Biochemist: The surface this minibinder covers is a mostly helical patch, with neighbouring loops, on cellular retinoic acid-binding protein 1 from Acanthomorphata.

The target sequence is MVERFVGTWQMVASENFDEFLKEIGMGMAMRKAACMVKPEMTVSVDAQDLITLTMKTSFKTKEFQFKLNEPFEGTSANDKTATIVVTLEGGKLVQKQTCEGRETTIEREIVDGKLIMTCKSGNVVATRTFQK

The starting binder is GFERFKRRFQRDARKLKRRGVSDKIIGHLFLSVEEAGVVFGFVVNKGVSIQWLMAVYDAVAKDVLEEARPESVPLLRRFFAVNRRRLLEALANS

Predicted starting complex, target first:
């Protein structure tokens, strides 16, 4: 159920995120800036099953609104147009997106009360860990 | 402020290209200064600390130096040192 993800989550750990951002084509300055902030993630679901996912830092907020299994247009981490679909697969919230011919997958799952966000592109895997 | 810094940075980067610094490195420099305009705006308009911006600059410089061919390192060190002071000047006048 998506409800497991609902709430406000604070980032407490990050591994290999610079390499993931490099793999998806982000320039050096923006990669370093992104890795020097600790985002807050907020997930909510309304009565119509519309999911709102917000990533907030001290200087930037990125928001996605979507329904499961319904493709939508959004922007990638480097602000390029992407086609995105989010599914619920085996208890994981799986976001698949294509931007400029590059495919990325962002998986979110709850493990021991923490939200584990796994970012994949090519052979690069990055992990960001959040808690309430 | 930042536009003058950017033009001087790009001019110096083109000089590095003529002195044999790889096109890959030069590309990183040009992209990075475009992105730095966004980060500079955060400092000036949103109150993000100058210290944070300079940390970003130093982190970029470190990555470029690590990727560069050994013979390019002295040129790039001087390039980053000169432009670091110029960035601080641009921030002070903003």
């Amino acid at each position: 159920m998506v409800e497991r993800f609902v709430g406000t989550w604070q980032m407490v750990a990050s591994e290999n995120f610079d390499e993931f951002l490099k793999e998806i084509g982000m320039g050096m300055a923006m990669r370093k800036a992104a890795c020097m902030v600790k985002p807050e993630m907020t997930v909510s679901v309304d009565a119509q099953d519309l999911i709102t996912l917000t990533m907030k830092t001290s200087f930037k907020t990125k928001e996605f609104q979507f329904k499961l299994n319904e493709p939508f247009e959004g922007t990638s981490a480097n602000d390029k147009t992407a086609t995105i679909v989010v599914t619920l697969e085996g208890g994981k919230l799986v976001q698949k997106q294509t931007c400029e011919g590059r495919e990325t997958t962002i998986e979110r799952e709850i493990v021991d009360g923490k939200l584990i966000m796994t970012c994949k592109s090519g052979n690069v895997v990055a992990t960001r860990t959040f808690q309430k | 402020g930042f536009e003058r810094f950017k033009r001087r940075f790009q001019r110096d980067a083109r000089k590095l290209k003529r002195r044999g610094v790889s096109d890959k490195i030069i590309g990183h420099l040009f992209l990075s200064v475009e992105e730095a305009g966004v980060v500079f705006g955060f400092v000036v308009n949103k109150g993000v600390s100058i210290q944070w911006l300079m940390a970003v600059y130093d982190a970029v410089a470190k990555d470029v130096l690590e990727e560069a061919r050994p013979e390019s390192v002295p040129l790039l060190r001087r390039f980053f040192a000169v432009n670091r002071r110029r960035l601080l000047e641009a921030l002070a006048n903003s």

How do they meet?

Structural biologist: Every structure and outcome here is a computational prediction, with no assay behind it. The binder's second and third helices cover a largely nonpolar stretch of the target, comprising G27, M28, A29, M30, A33, M36 and V37, plus F59 in a separate loop. The target's charged D18, K22, R31 and K32 lie alongside.

Biochemist: Rate S32I, E35I, A36M and F42N together: do they help, hurt or make no difference?

Structural biologist: They hurt predicted binding badly. In the starting binder's second helix, E35 hydrogen-bonds to the backbone of target G27, A29 and M30, F42 rests against target F59, and S32 and A36 only graze the surface. The mutant has no reliable docking arrangement, so I can't assign blame to any one mutation.

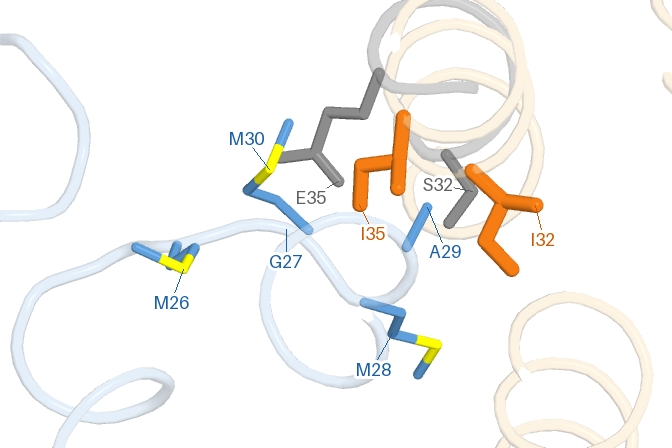
Binder E35I and S32I are laid onto the starting pose near target M26 to M30, with old side chains gray, new ones orange and target residues blue. Each close-up shows one of several predicted models, with close polar atoms joined by dashes; the description keeps to bonds found in a majority of the models.

Biochemist: Does V39L weaken the interaction?

Structural biologist: No, the modelled interaction tightens. On the binder's second helix, V39 hardly reaches target A33, whereas leucine settles against A29, M30 and A33. Its extra carbon probably lets it fill space over this nonpolar patch. This design becomes the current lead.

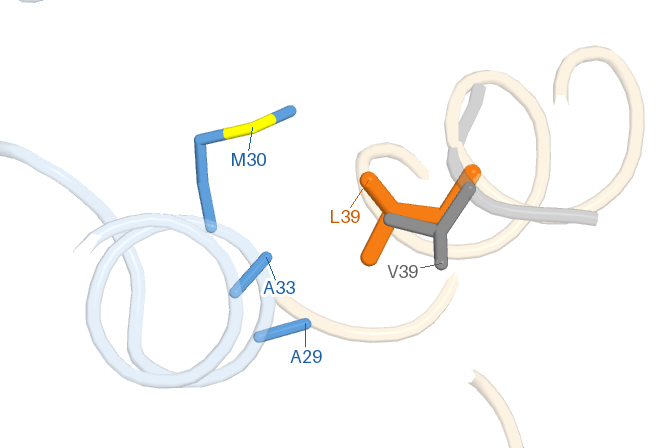
Binder V39L is shown with target A29, M30 and A33.

Biochemist: Is the E35Q version a better binder than the current lead?

Structural biologist: No, they're predicted to be on par. Glutamine keeps the backbone hydrogen bonds to target A29 and M30 but loses the one to G27, while binder D63 gains a salt bridge to target R31. The charge at binder position 35 therefore seems dispensable, though the lead keeps E35.

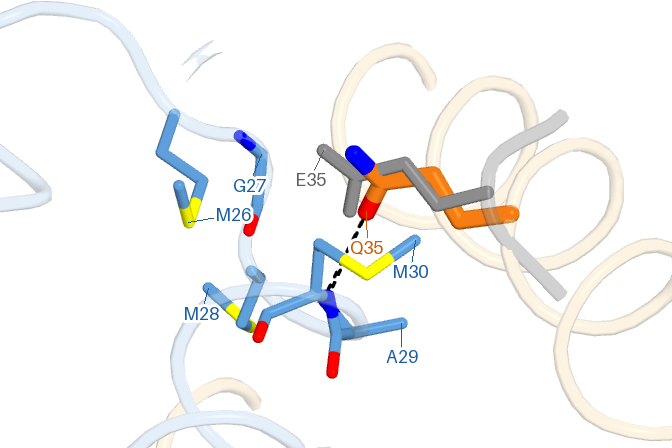
Binder E35Q is shown beside target M26 to M30.

Biochemist: What is the expected outcome of D63W?

Structural biologist: Probably diminished binding. D63, on the binder's third helix, forms a salt bridge with target K32. Tryptophan lies against target M28 and K32 and removes a negative charge near D18, but that apparently doesn't repay the lost ion pair.

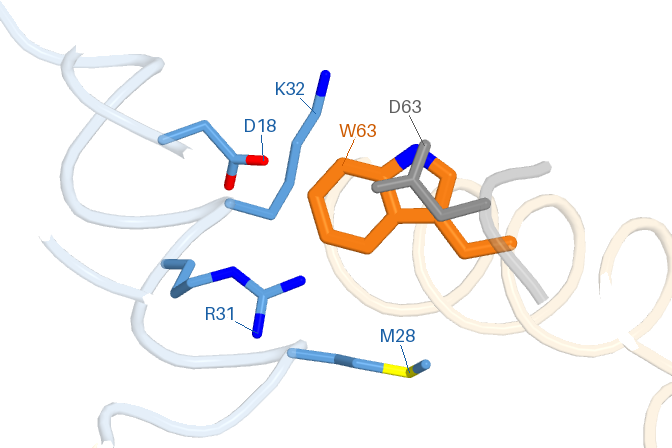
Binder D63W is shown among target D18, M28, R31 and K32.

Biochemist: Do H28E and W52L together make it bind better?

Structural biologist: Yes, predicted binding goes up, and both join the lead. Binder position 28, in the second helix, touches target M28 either way. In the third helix, W52 contacts target A33 and F59, while the smaller leucine contacts M36. Binder L39 also loses target A29. These contacts don't readily explain the gain, and this design can't separate the two mutations.

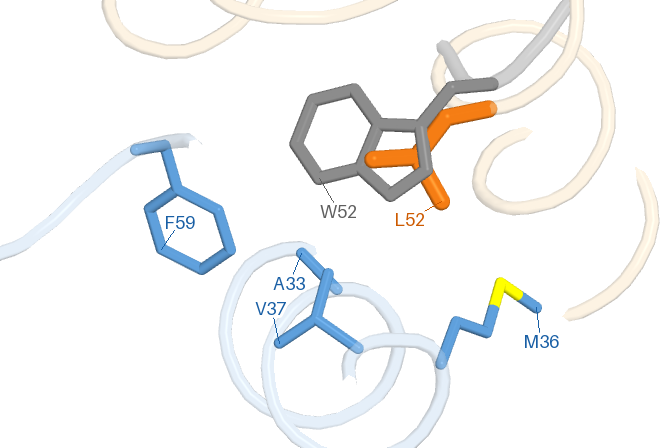
Binder W52L is shown with target A33, M36, V37 and F59.

Biochemist: How would you rate E35M with L52F: helpful, harmful or neutral?

Structural biologist: Very harmful, by prediction. Phenylalanine reaches target A33, V37 and F59 as well as M36, but methionine cannot make glutamate's hydrogen bonds to the target backbone. Binder L31 also loses target G27, and binder V38 and L39 lose target M30. I infer that the second helix's loosened hold outweighs any added packing.

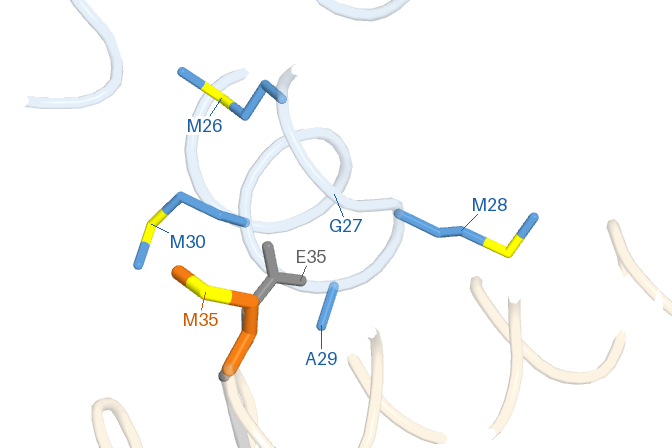
Binder E35M is shown beside target M26 to M30.

Biochemist: Does E35M weaken the interaction when paired with A36Q?

Structural biologist: Yes, the computed interaction weakens greatly. Binder A36 brushes target A29, while glutamine there finds no lasting partner. The same backbone hydrogen bonds and neighbouring contacts disappear again. That makes the shared E35M the likely cause, although neither design tests it alone.

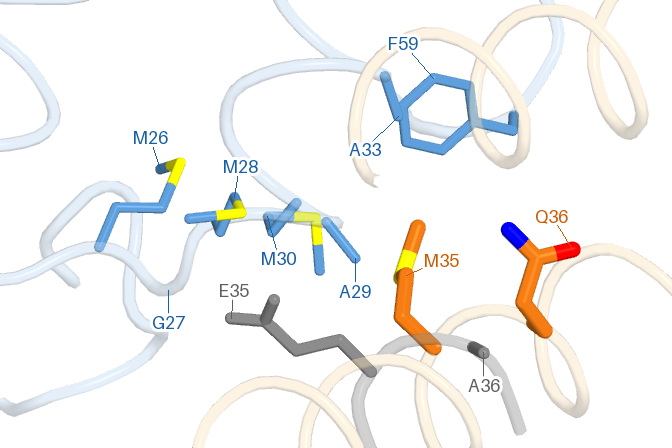
Binder E35M and A36Q are shown with target M26 to M30, A33 and F59.

Biochemist: Is the design with L31Q and V56I a better binder than the current lead?

Structural biologist: No, the predictions put them level, so neither mutation is kept here. Glutamine in the binder's second helix meets target G27 as leucine does, and isoleucine in the third covers target A29, K32 and A33 as valine does. Binder L39 picks up target A29 and binder L52 picks up target F59, without evident benefit.

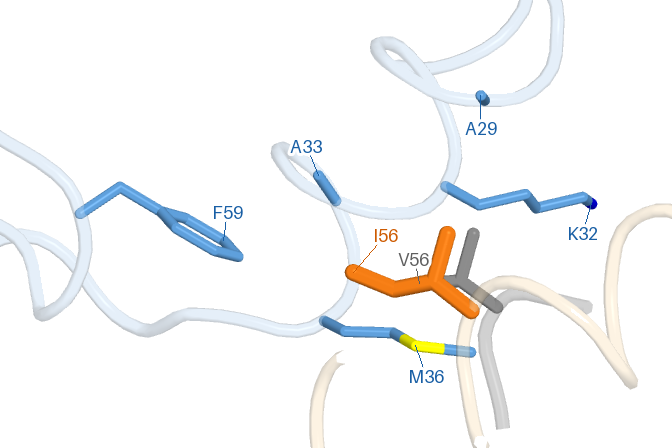
Binder V56I is shown with target A29, K32, A33, M36 and F59.

Biochemist: What should I expect from D63E?

Structural biologist: Probably improved binding. The binder's aspartate pairs only with target K32, whereas glutamate forms salt bridges with K22, R31 and K32. The extra methylene seems to carry the charge within reach of the whole basic cluster, even though target D18 remains close. E63 goes into the lead.

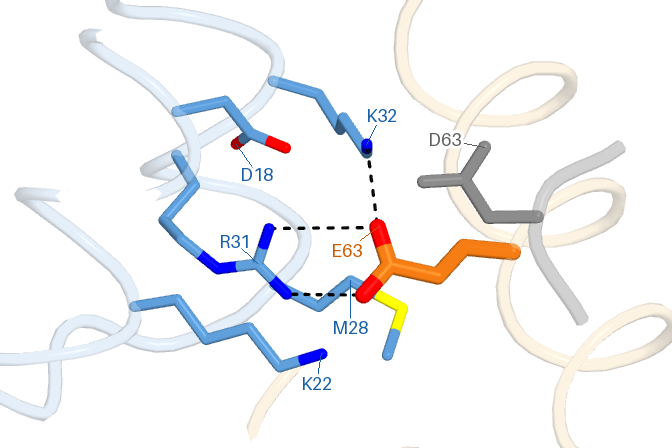
Binder D63E is shown among target D18, K22, M28, R31 and K32.

Biochemist: Does L39H with V48K improve binding?

Structural biologist: No, it's predicted to bind worse. Binder L39 lies against target M30, A33 and F59; histidine keeps only M30 and adds a hydrogen bond to target D79. In the binder's loop, V48 touches target F59, but lysine has no stable contact. Binder F42 loses F59 too, and E35 loses target A29. Polar side chains seem to suit this greasy patch poorly, though their separate effects are unknown.

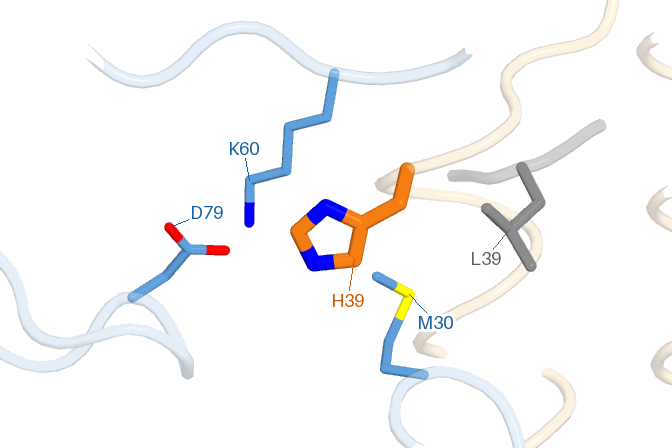
Binder L39H is shown with target M30, K60 and D79, the old binder laid onto the new pose.

Biochemist: Rate L52R: does it help, hurt or do neither?

Structural biologist: It hurts predicted binding. Binder L52 sits against target M36, while arginine merely skims M36, V37, S58 and F59. Binder V56 gains contact with M36, but a charge is probably a poor match for this mostly nonpolar surface.

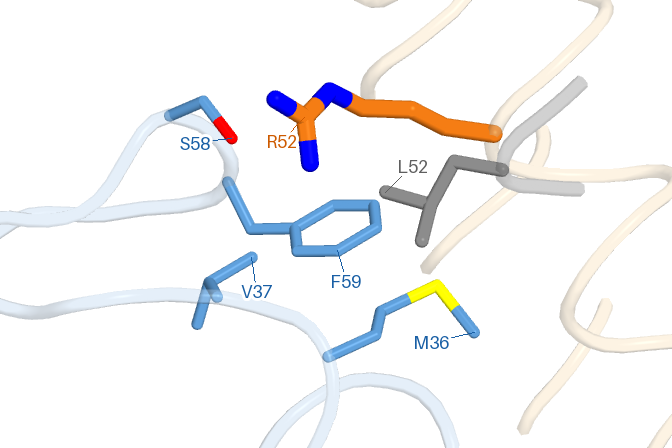
Binder L52R is shown with target M36, V37, S58 and F59.

Biochemist: Does V56E weaken the interaction?

Structural biologist: Yes, severely in the prediction. Binder V56 nestles against A29, K32 and A33 on the target's helix, and with glutamate the binder can't be placed with confidence. The likely cost is burying a carboxylate against two alanines, despite the nearby lysine.

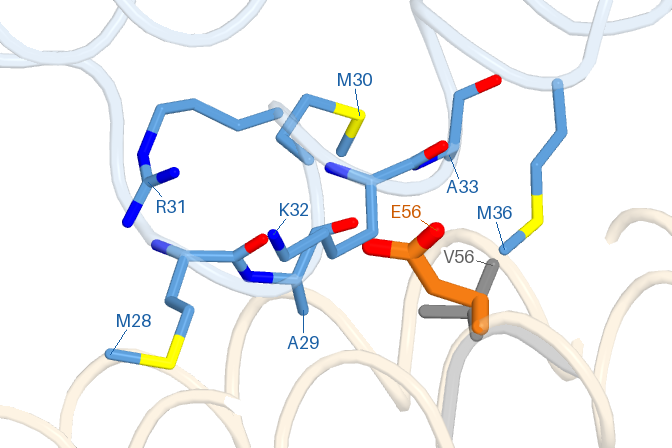
Binder V56E is laid onto the lead's pose beside target M28 to A33 and M36.

Biochemist: Is the G47H version a better binder than the current lead?

Structural biologist: No, their expected binding is about equal. This binder loop position only brushes target S58 as either residue, so it appears peripheral. The lead keeps G47.

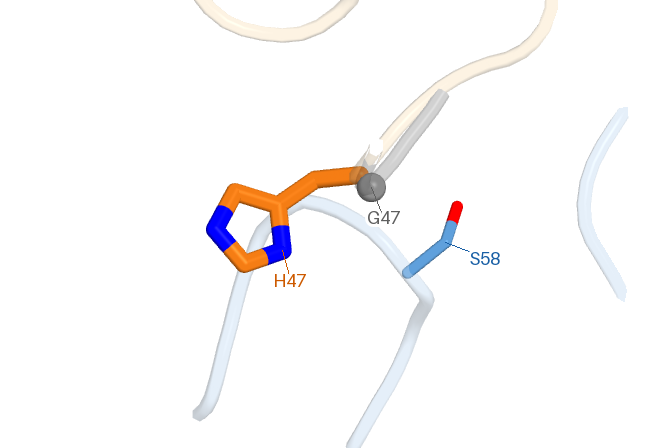
Binder G47H is shown near target S58.

Biochemist: What is the expected outcome of E28G?

Structural biologist: Probably unchanged binding, and E28 stays. Removing the binder's side chain nearly abolishes its contact with target M28, so that contact seems to matter little. This hints that W52L drives the earlier paired gain, although removing histidine could also count.

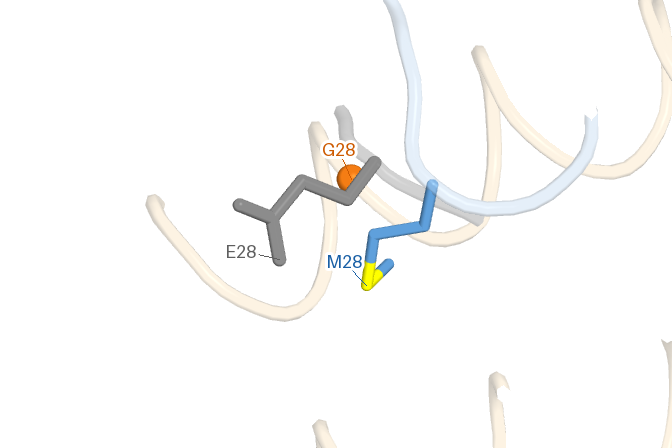
Binder E28G is shown near target M28.

Biochemist: Do F42Y and E63R make it bind better?

Structural biologist: No, modelled binding is far worse. Tyrosine preserves the binder's contact with target F59. Arginine keeps only target M28, loses all of glutamate's salt bridges and brings positive charge toward K22, R31 and K32. I suspect the charge reversal, but can't exclude a cost from tyrosine.

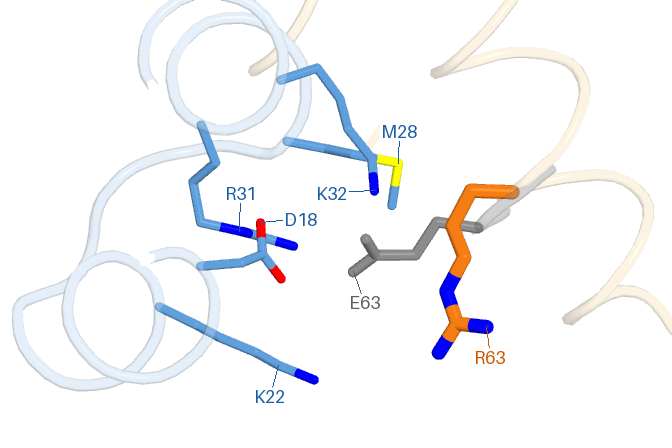
Binder E63R is shown among target D18, K22, M28, R31 and K32.

Biochemist: How does E63I rate: helpful, harmful or neutral?

Structural biologist: Strongly harmful to predicted binding. Isoleucine still leans on target M28 and K32, and binder L52 gains target V37, but the salt bridges vanish. As with tryptophan, nonpolar contact seems no substitute for a polar partner to the basic cluster.

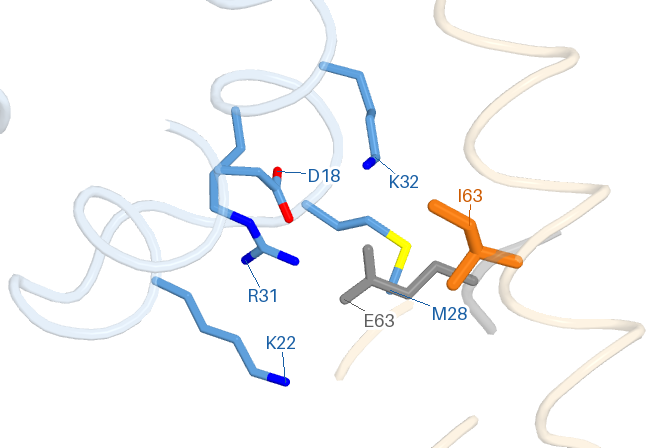
Binder E63I is shown among target D18, K22, M28, R31 and K32.

Biochemist: Does combining E35F, V38M, F42A and E63Q weaken the interaction?

Structural biologist: No, the computed interaction is essentially unaffected, and the lead stands. Binder F35 gives up the backbone hydrogen bonds but spreads over target A29, M30, A33 and F59. Binder positions 38 and 42 lose target M30 and F59 respectively, and binder L31 and L39 shed contacts too. Q63 trades the salt bridges for a hydrogen bond to target K32, while binder E28 gains one to the backbone of target M28. Perhaps the aromatic ring and new bonds compensate, but no single effect is isolated.

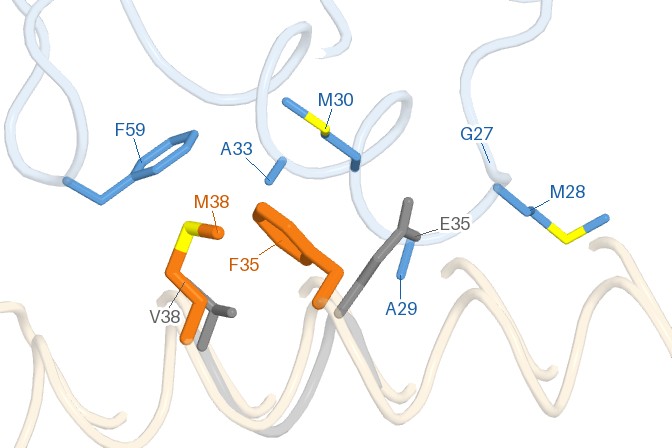
Binder E35F and V38M are shown with target G27 to M30, A33 and F59.

Biochemist: Is the design with L31Q, A36L, A55N and V56I a better binder than the current lead?

Structural biologist: Yes, it's predicted to be better, and all four are kept. Binder L36 reaches target A29, where alanine has no lasting contact, and I56 adds target F59 to valine's contacts. In the third helix, N55 meets target M36 as alanine does, while binder Q31 now only grazes target G27. Since L31Q with V56I is neutral on an earlier lead, A36L is a plausible contributor, but A55N or the combination could be responsible.

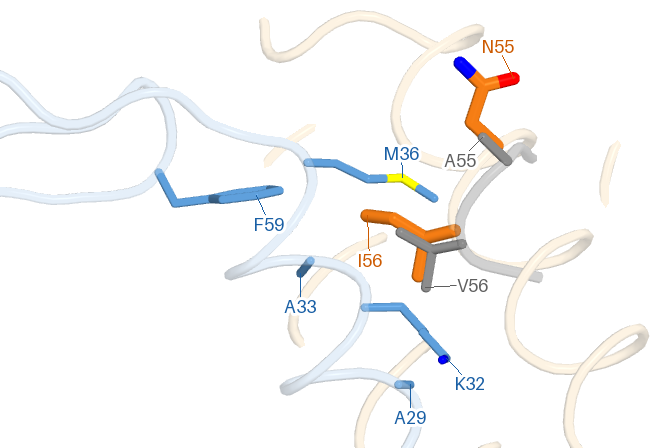
Binder V56I and A55N are shown with target A29, K32, A33, M36 and F59.

Biochemist: Which design comes out best overall?

Structural biologist: That one, with predicted binding far better than the start. It carries H28E, L31Q, A36L, V39L, W52L, A55N, V56I and D63E.

Its sequence is GFERFKRRFQRDARKLKRRGVSDKIIGELFQSVEELGVLFGFVVNKGVSIQLLMNIYDAVAKEVLEEARPESVPLLRRFFAVNRRRLLEALANS

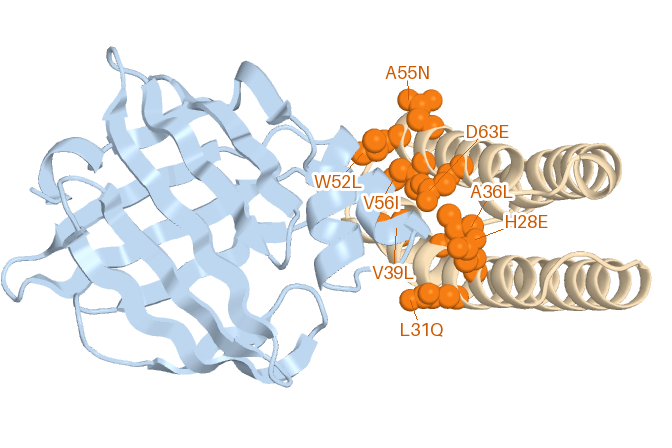
The whole final complex shows the target in pale blue and the binder in pale orange, with side chains that differ from the start as orange spheres.

Biochemist: So what does this target want from a binder?

Structural biologist: The predictions favor a nonpolar centre with polar anchors beside it. On the binder, that means leucine at 39 and valine or isoleucine at 56, together covering target A29, M30, A33 and F59. Binder L52, F42 and V48 extend the cover around target M36 and F59, while binder V60 and V64 rest on target M28.

One favored anchor is glutamate at binder position 63, long enough to pair with target R31 and K32. The other is glutamate or glutamine at 35, hydrogen-bonding to the backbone of target A29 and M30. Phenylalanine at 35 and glutamine at 63 hold level within one broader rearrangement, and binder positions 28 and 47 tolerate the mutations tried.

The predictions argue against the charged substitutions at 52 and 56 and nonpolar residues at 63. With less certainty, because they come paired with other mutations, they also disfavor arginine at 63, methionine or isoleucine at 35, and polar replacements at 39 and 48.